The target was bacterial DNA polymerase subunit beta.

Target sequence: MRAYIWDIPIPQQRVRDFCQRWKIAELSLFGSVLREDFGPDSDVDVLVTFSNDAQWSLYEWVEMIAELREIFGRDVDLLSRQSLRNPFRRHEILKTRETLYAA

Starting minibinder sequence: HPPLTPREKAIAAIIFEAIVELAKENGNVLDENGILTDDQKNKIFDIAKKYLDDPDERQAVIMTAYEKYKELLNQ

Predicted starting complex, target first:
Amino acid sequence: MRAYIWDIPIPQQRVRDFCQRWKIAELSLFGSVLREDFGPDSDVDVLVTFSNDAQWSLYEWVEMIAELREIFGRDVDLLSRQSLRNPFRRHEILKTRETLYAA
Amino acid sequence: HPPLTPREKAIAAIIFEAIVELAKENGNVLDENGILTDDQKNKIFDIAKKYLDDPDERQAVIMTAYEKYKELLNQ
Repeated sequence: MRAYIWDIPIPQQRVRDFCQRWKIAELSLFGSVLREDFGPDSDVDVLVTFSNDAQWSLYEWVEMIAELREIFGRDVDLLSRQSLRNPFRRHEILKTRETLYAA
Repeated sequence: HPPLTPREKAIAAIIFEAIVELAKENGNVLDENGILTDDQKNKIFDIAKKYLDDPDERQAVIMTAYEKYKELLNQ
């Protein structure tokens, strides 16, 4: 698993605790955070796969993004696997992602 | 929560209308929780990012708009 984003260590226990509380079966990074074009103002792209019994309102979505921002020290773009509808984008993301948590 | 500025209230109104429009895509069913799809929740955040650079401000404005939407559901 990735230990750092830029020069910030990834708090693995906080990621695990977050995923368990929010019923997340898998949490992965994708996009520029895994490439050389990631910079100090770049958002961290996060992909989550929710457990089948998870159903979250806009309130919870706001809370999840706020917590992830605290965990990663950067603004976060949160995407669920169910939202990956474009087959070319889905293939690229799933092929290149780096998983931080799997239940 | 600090009170919203007039600009933040205007942005909250834009976001409120977006929530109403997106809920209509779900068959215009106003369920007990007013649940948007994950893609629709992201669209709300995309709108907020167009007007607001500060994440804490975005959170406050989105929550204000969603509270108004929930009040509409409970009429």

All structures and binding effects described here came from computational predictions of the complex, not from measurements.

## Design 1: R58Q+I62M

In helix 3 of the starting binder, the first baseline, R58 formed a salt bridge with target D75 and I62 packed on target L58. Predicted binding strength for R58Q+I62M was far lower than for the baseline. No reliable complex emerged, and the pair was dropped. Losing the positive charge may have mattered, as may replacing a branched side chain with flexible methionine.

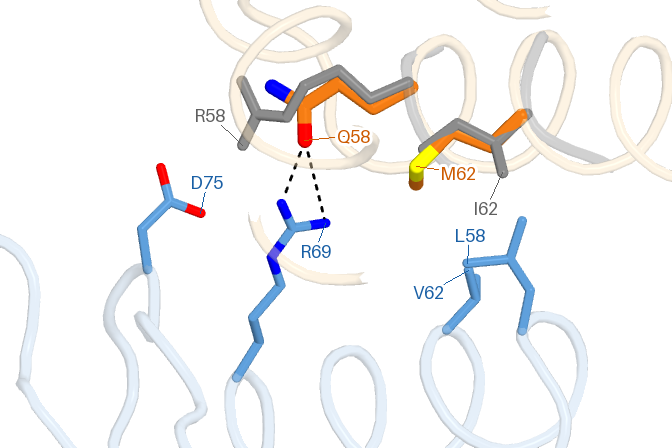
I62M and R58Q near target L58, V62, R69 and D75, with old side chains gray, new ones orange and target residues blue. Each close-up shows one of several predicted models, with close polar atoms joined by dashes; the text goes by what most predictions agree on, which may be fewer bonds.

## Design 2: K41P+P55I

Binder K41, in helix 2, hydrogen-bonded to the backbone of target W56 and packed on target L58 and W61, while binder P55, in helix 3, rested on target R69. The model indicated severely impaired binding for K41P+P55I, with no dependable pose. Proline cannot donate lysine's hydrogen bond and may also have distorted helix 2.

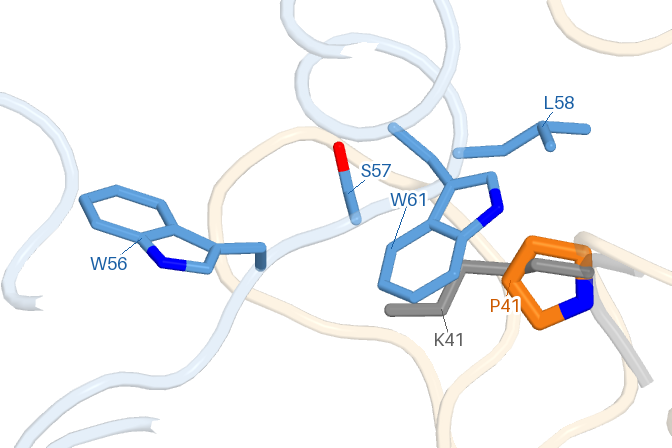
K41P, laid onto the baseline pose, beside target W56, S57, L58 and W61.

## Design 3: R58Y+K70W

Binder R58 paired with target D75, whereas K70, further along helix 3, had no steady contact. Bearing R58Y+K70W, the binder was predicted to bind much less strongly. Its placement became uncertain. This second loss of R58 suggested a need for the salt bridge, although the bulky tryptophan could also have interfered.

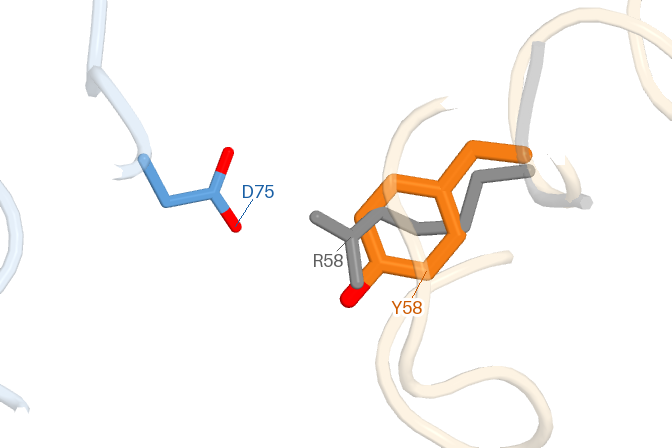
R58Y, laid onto the baseline pose, beside target D75.

## Design 4: D39E+E67D

Binder D39, in helix 2, made a backbone hydrogen bond with target S83, and E67, in helix 3, had no regular partner. With D39E+E67D, the complex was expected to be more stable, and this design became the baseline.

E39 formed a salt bridge with target R85, and D67 hydrogen-bonded to and packed on target Y59, though binder N42 lost its packing on target W61. Both substitutions kept their charge, so the gain probably came from adjusting the reach of one or both acids.

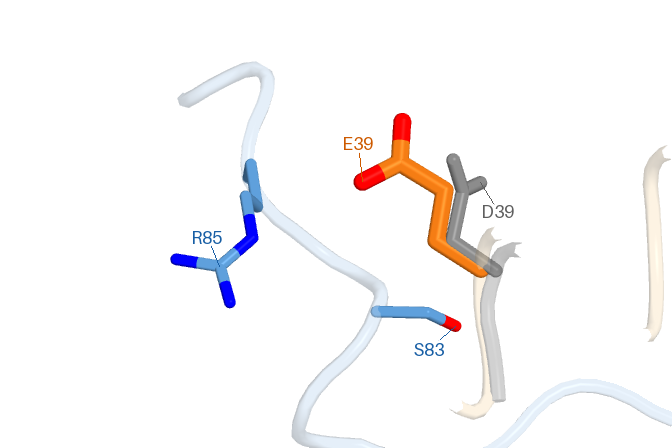
D39E beside target S83 and R85.

## Design 5: D38V+K49N

In helix 2, binder D38 packed on target W61 and S80 and hydrogen-bonded to the latter, while binder K49 formed salt bridges with target D43 and D77. Computed binding for D38V+K49N fell far below the baseline, without a trustworthy pose. Valine's side chain cannot hydrogen-bond and asparagine is uncharged, so either end of the helix may have lost its hold.

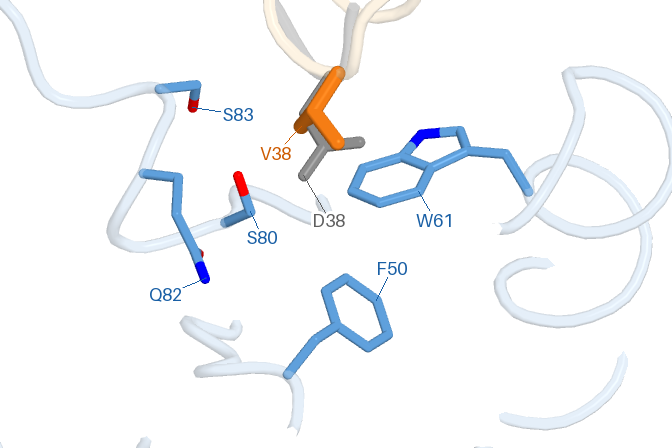
D38V among target F50, W61, S80, Q82 and S83.

## Design 6: K49Y+M63F

Binder K49 bridged target D43 and D77, and M63, in helix 3, lay against target Y59 and V62. The prediction for K49Y+M63F was greatly impaired binding. The model could not settle on a complex. Tyrosine offers the aspartates no countercharge, and rigid phenylalanine may have fitted less well than methionine.

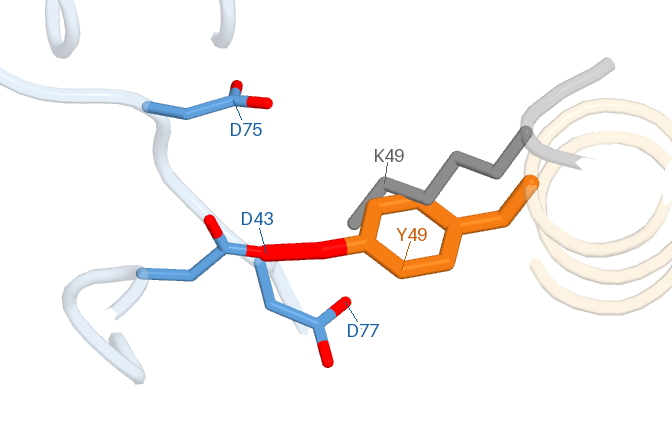
K49Y near target D43, D75 and D77.

## Design 7: G34S+Q59P

Binder G34 sat in a loop without steady target contact, and Q59, in helix 3, packed on target V62. Carrying G34S+Q59P, the binder was predicted to bind more strongly, and both substitutions entered the baseline.

S34 still had no partner, and P59 still packed on target V62, so the contacts did not explain the gain. Both substitutions restrict backbone freedom, which might have favored the bound shape.

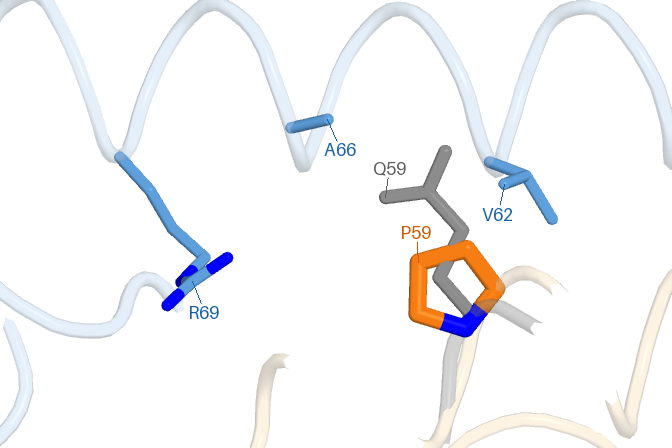
Q59P near target V62, A66 and R69.

## Design 8: I35L+D56E

The binder's loop residue I35 had no lasting contact, while its D56, in helix 3, formed a salt bridge with target R69. After I35L+D56E, the modelled complex was about as stable as before, and the baseline was retained. L35 packed on target Q55 and S57, and E56 preserved the bridge. Either acid apparently served at position 56, and extra contact did not guarantee a gain.

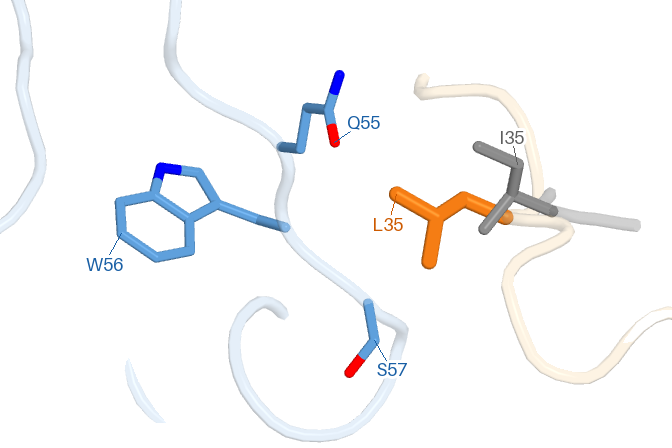
I35L beside target Q55, W56 and S57.

## Design 9: E39F+Y66V

Binder E39 paired with target R85, and Y66, in helix 3, covered target S57, L58 and Y59. Predicted affinity for E39F+Y66V was much lower than for the baseline.

F39 packed on target S83 and R85 and made a backbone hydrogen bond with the serine, but the salt bridge was gone. V66 reached only target L58 and Y59. Binder L36, N42 and K70 gained packing, while binder I62 left target L58. These shifts apparently could not make up for the lost charge, the lost ring, or both.

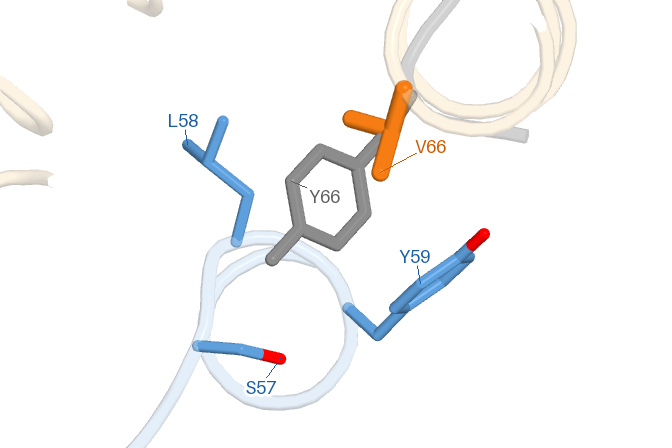
Y66V beside target S57, L58 and Y59.

## Design 10: R58K+M63F

Binder R58 paired with target D75, and binder M63 packed on target Y59 and V62. Modelling of R58K+M63F pointed to sharply impaired binding, with no credible pose. Lysine kept the charge, so either arginine's reach and geometry mattered or F63, also present in design 6, was poorly tolerated.

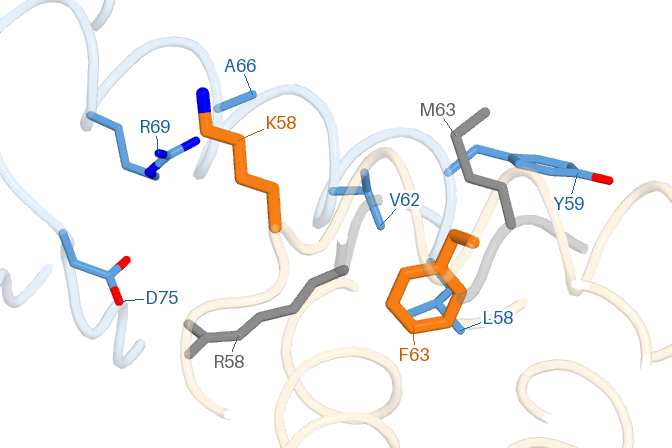
M63F and R58K, laid onto the baseline pose, near target L58, Y59, V62, A66, R69 and D75.

## Design 11: P55M+M63W

Binder P55 now touched target R69 and D75, while binder M63 lay on target Y59 and V62. With P55M+M63W, the binder was expected to bind far more weakly. No convincing complex was found. Another aromatic at position 63 suggested crowding, though removing proline from the start of helix 3 could also have hurt.

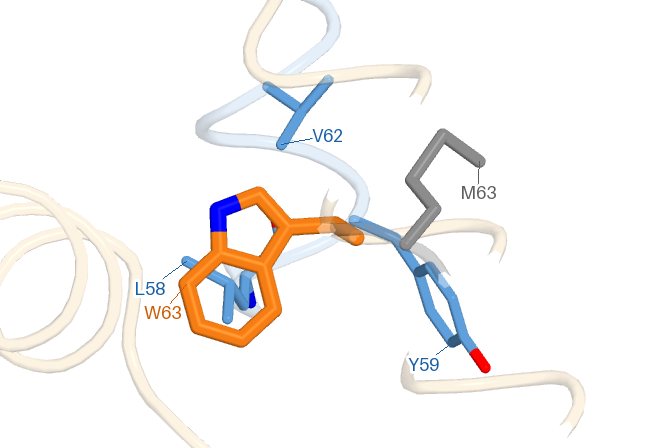
M63W, laid onto the baseline pose, beside target L58, Y59 and V62.

## Design 12: K41F+D67E

Binder K41 hydrogen-bonded to the backbone of target W56 and packed on target L58 and W61, and binder D67 engaged target Y59. Once the binder acquired K41F+D67E, the computed complex was much less stable.

F41 packed on target S57, L58 and W61 without the hydrogen bond. E67 had no steady contact, and binder P55 slipped off target D75. The longer acid may have been unable to hold target Y59, but this design alone could not assign the cause.

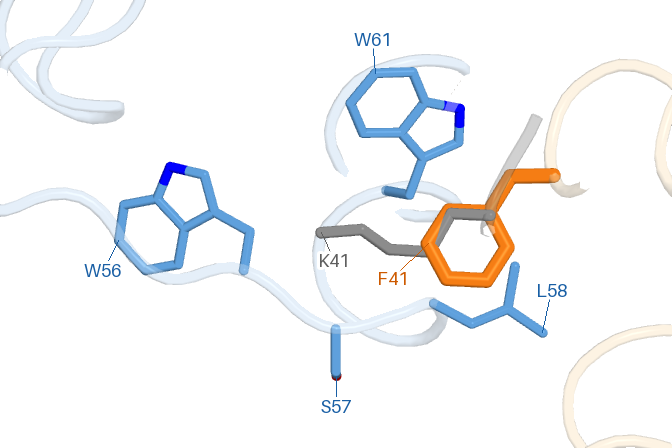
K41F among target W56, S57, L58 and W61.

## Design 13: D38H+K41F

Binder D38 contacted target W61 and S80, and binder K41 contacted target W56, L58 and W61. Predicted binding strength for D38H+K41F was higher than for the baseline, which this design replaced.

H38 kept the aspartate's packing and its hydrogen bond to target S80, and added packing on target F50. F41 again lay on target S57, L58 and W61. Rings plausibly suited this largely hydrophobic surface, though neither substitution was tested alone. Since F41 was tolerated here, D67E became the likelier cause of the loss in design 12.

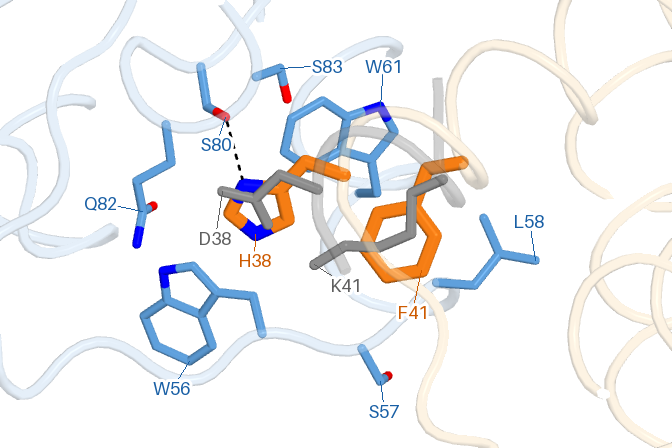
D38H and K41F near target W56, S57, L58, W61, S80, Q82 and S83.

## Design 14: I44V+Y66F

Binder I44, in helix 2, packed on target L58, and binder Y66 on target L58 and Y59. The model gave strongly impaired binding for I44V+Y66F and could not place the binder reliably. Only a methyl and a hydroxyl group were removed, hinting that the fit around target L58 had little tolerance.

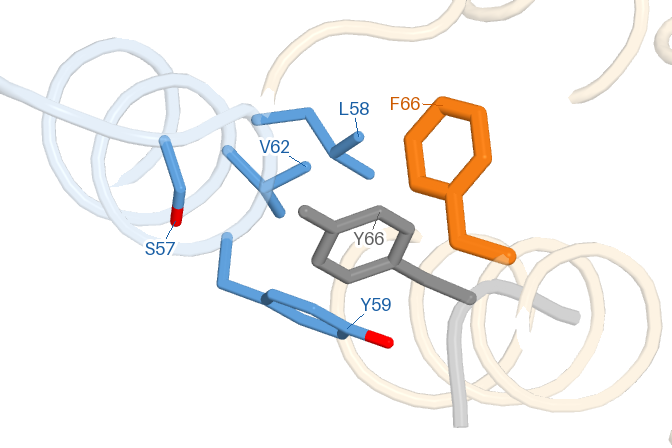
Y66F near target S57, L58, Y59 and V62.

## Design 15: I44F+K70Q

Binder I44 rested on target L58, while binder K70 only grazed target Y59. Bearing I44F+K70Q, the binder was predicted to bind much less strongly, and its pose was unresolved. Given the marginal contact of K70, crowding by F44 seemed the likelier reason.

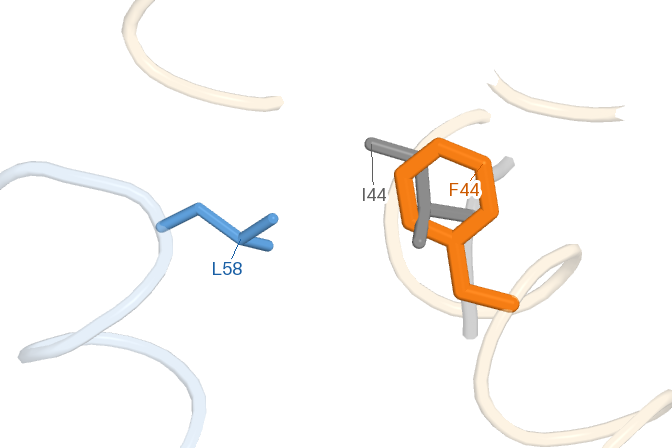
I44F beside target L58.

## Design 16: E39R+Y66F

In this baseline, binder E39 made a backbone hydrogen bond with target S83 rather than its earlier salt bridge, and binder Y66 packed on target L58 and Y59. With E39R+Y66F, the complex was expected to be far less stable. No firm pose resulted. R39 may have been repelled by target R85, or the tyrosine hydroxyl may have mattered in a way the contacts did not reveal.

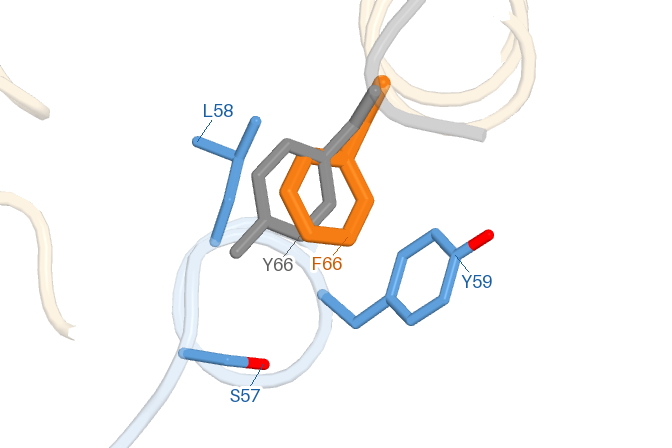
Y66F beside target S57, L58 and Y59.

## Design 17: N42F+Y66I

Binder N42, in helix 2, lightly brushed target W61, L78 and L79, while binder Y66 lay on target L58 and Y59. Computed affinity for N42F+Y66I was far below the baseline, with no secure docking. Phenylalanine may have lacked room, and isoleucine may have been a poor replacement for tyrosine's broad ring.

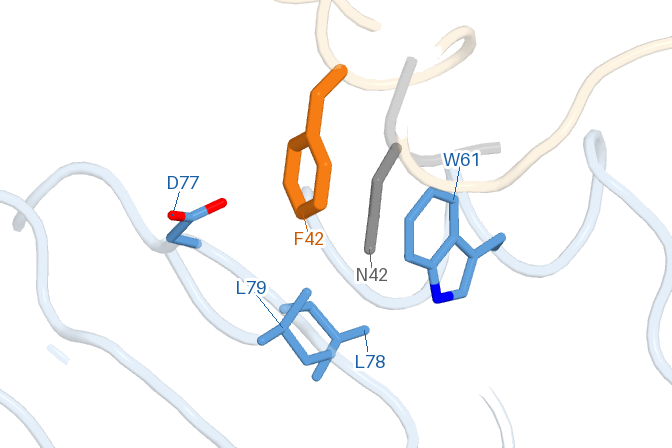
N42F near target W61, D77, L78 and L79.

## Design 18: Y66V+D67Y

Binder Y66 packed on target L58 and Y59, and binder D67 packed on and hydrogen-bonded to that same tyrosine. The prediction for Y66V+D67Y was heavily impaired binding, and the arrangement was uncertain. Moving the ring one position along turned it to a different face of the helix and removed the short acid, probably disrupting the hold on target Y59.

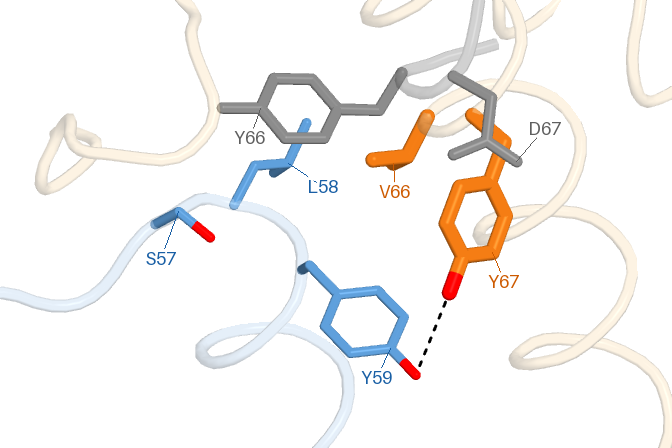
Y66V and D67Y beside target S57, L58 and Y59.

## Design 19: E39Q+I62F

Binder E39 made its backbone hydrogen bond with target S83, and binder I62 packed on target L58 and V62. Carrying E39Q+I62F, the binder was predicted to bind far less strongly. No reliable pose remained. Glutamine could have kept a backbone bond, so the lost charge or the bulk of F62 was the more plausible cause.

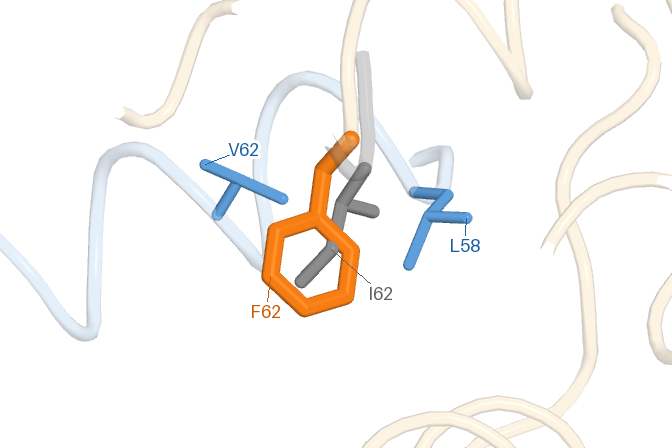
I62F, laid onto the baseline pose, beside target L58 and V62.

## What the predictions favored

Design 13 was the best overall, carrying G34S+D38H+D39E+K41F+Q59P+E67D. Its interface was modelled with confidence, and its predicted binding was far better than that of the starting binder.

Final sequence: HPPLTPREKAIAAIIFEAIVELAKENGNVLDENSILTHEQFNKIFDIAKKYLDDPDERPAVIMTAYDKYKELLNQ

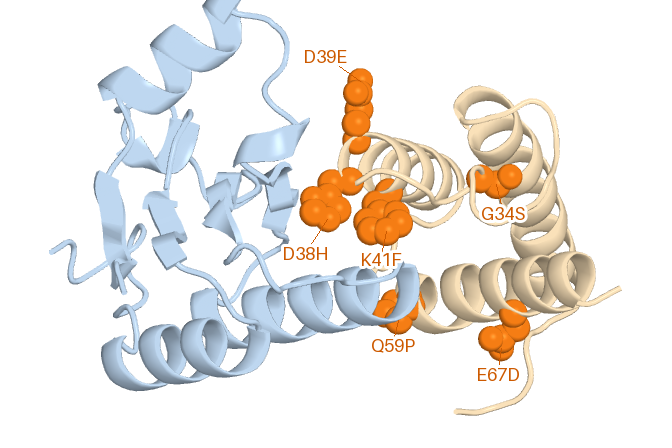
The final complex, with the target pale blue, the binder pale orange and side chains that differ from the start as orange spheres.

The predictions favored close packing over target L58, Y59, W61, V62 and I65, supplied by binder F41, I44, F45, P59, I62, M63 and Y66. Aromatic rings suited binder positions 41, 45 and 66, the last as tyrosine, while medium-sized nonaromatic side chains suited 44, 62 and 63.

Around this patch, they favored complementary charges: binder K49 against target D43 and D77, binder R58 against target D75, and an acid at binder position 56 against target R69, next to the binder's P55. They also favored histidine at 38 to combine packing with a hydrogen bond to target S80, glutamate at 39 near target S83 and R85, and the short aspartate at 67 for target Y59.

Because substitutions came in pairs, these preferences remained inferences. The predictions argued against removing the charges at binder positions 39, 49 and 58, placing proline at 41, replacing P55, Y66 or D67, and adding aromatic bulk at 42, 44, 62 or 63.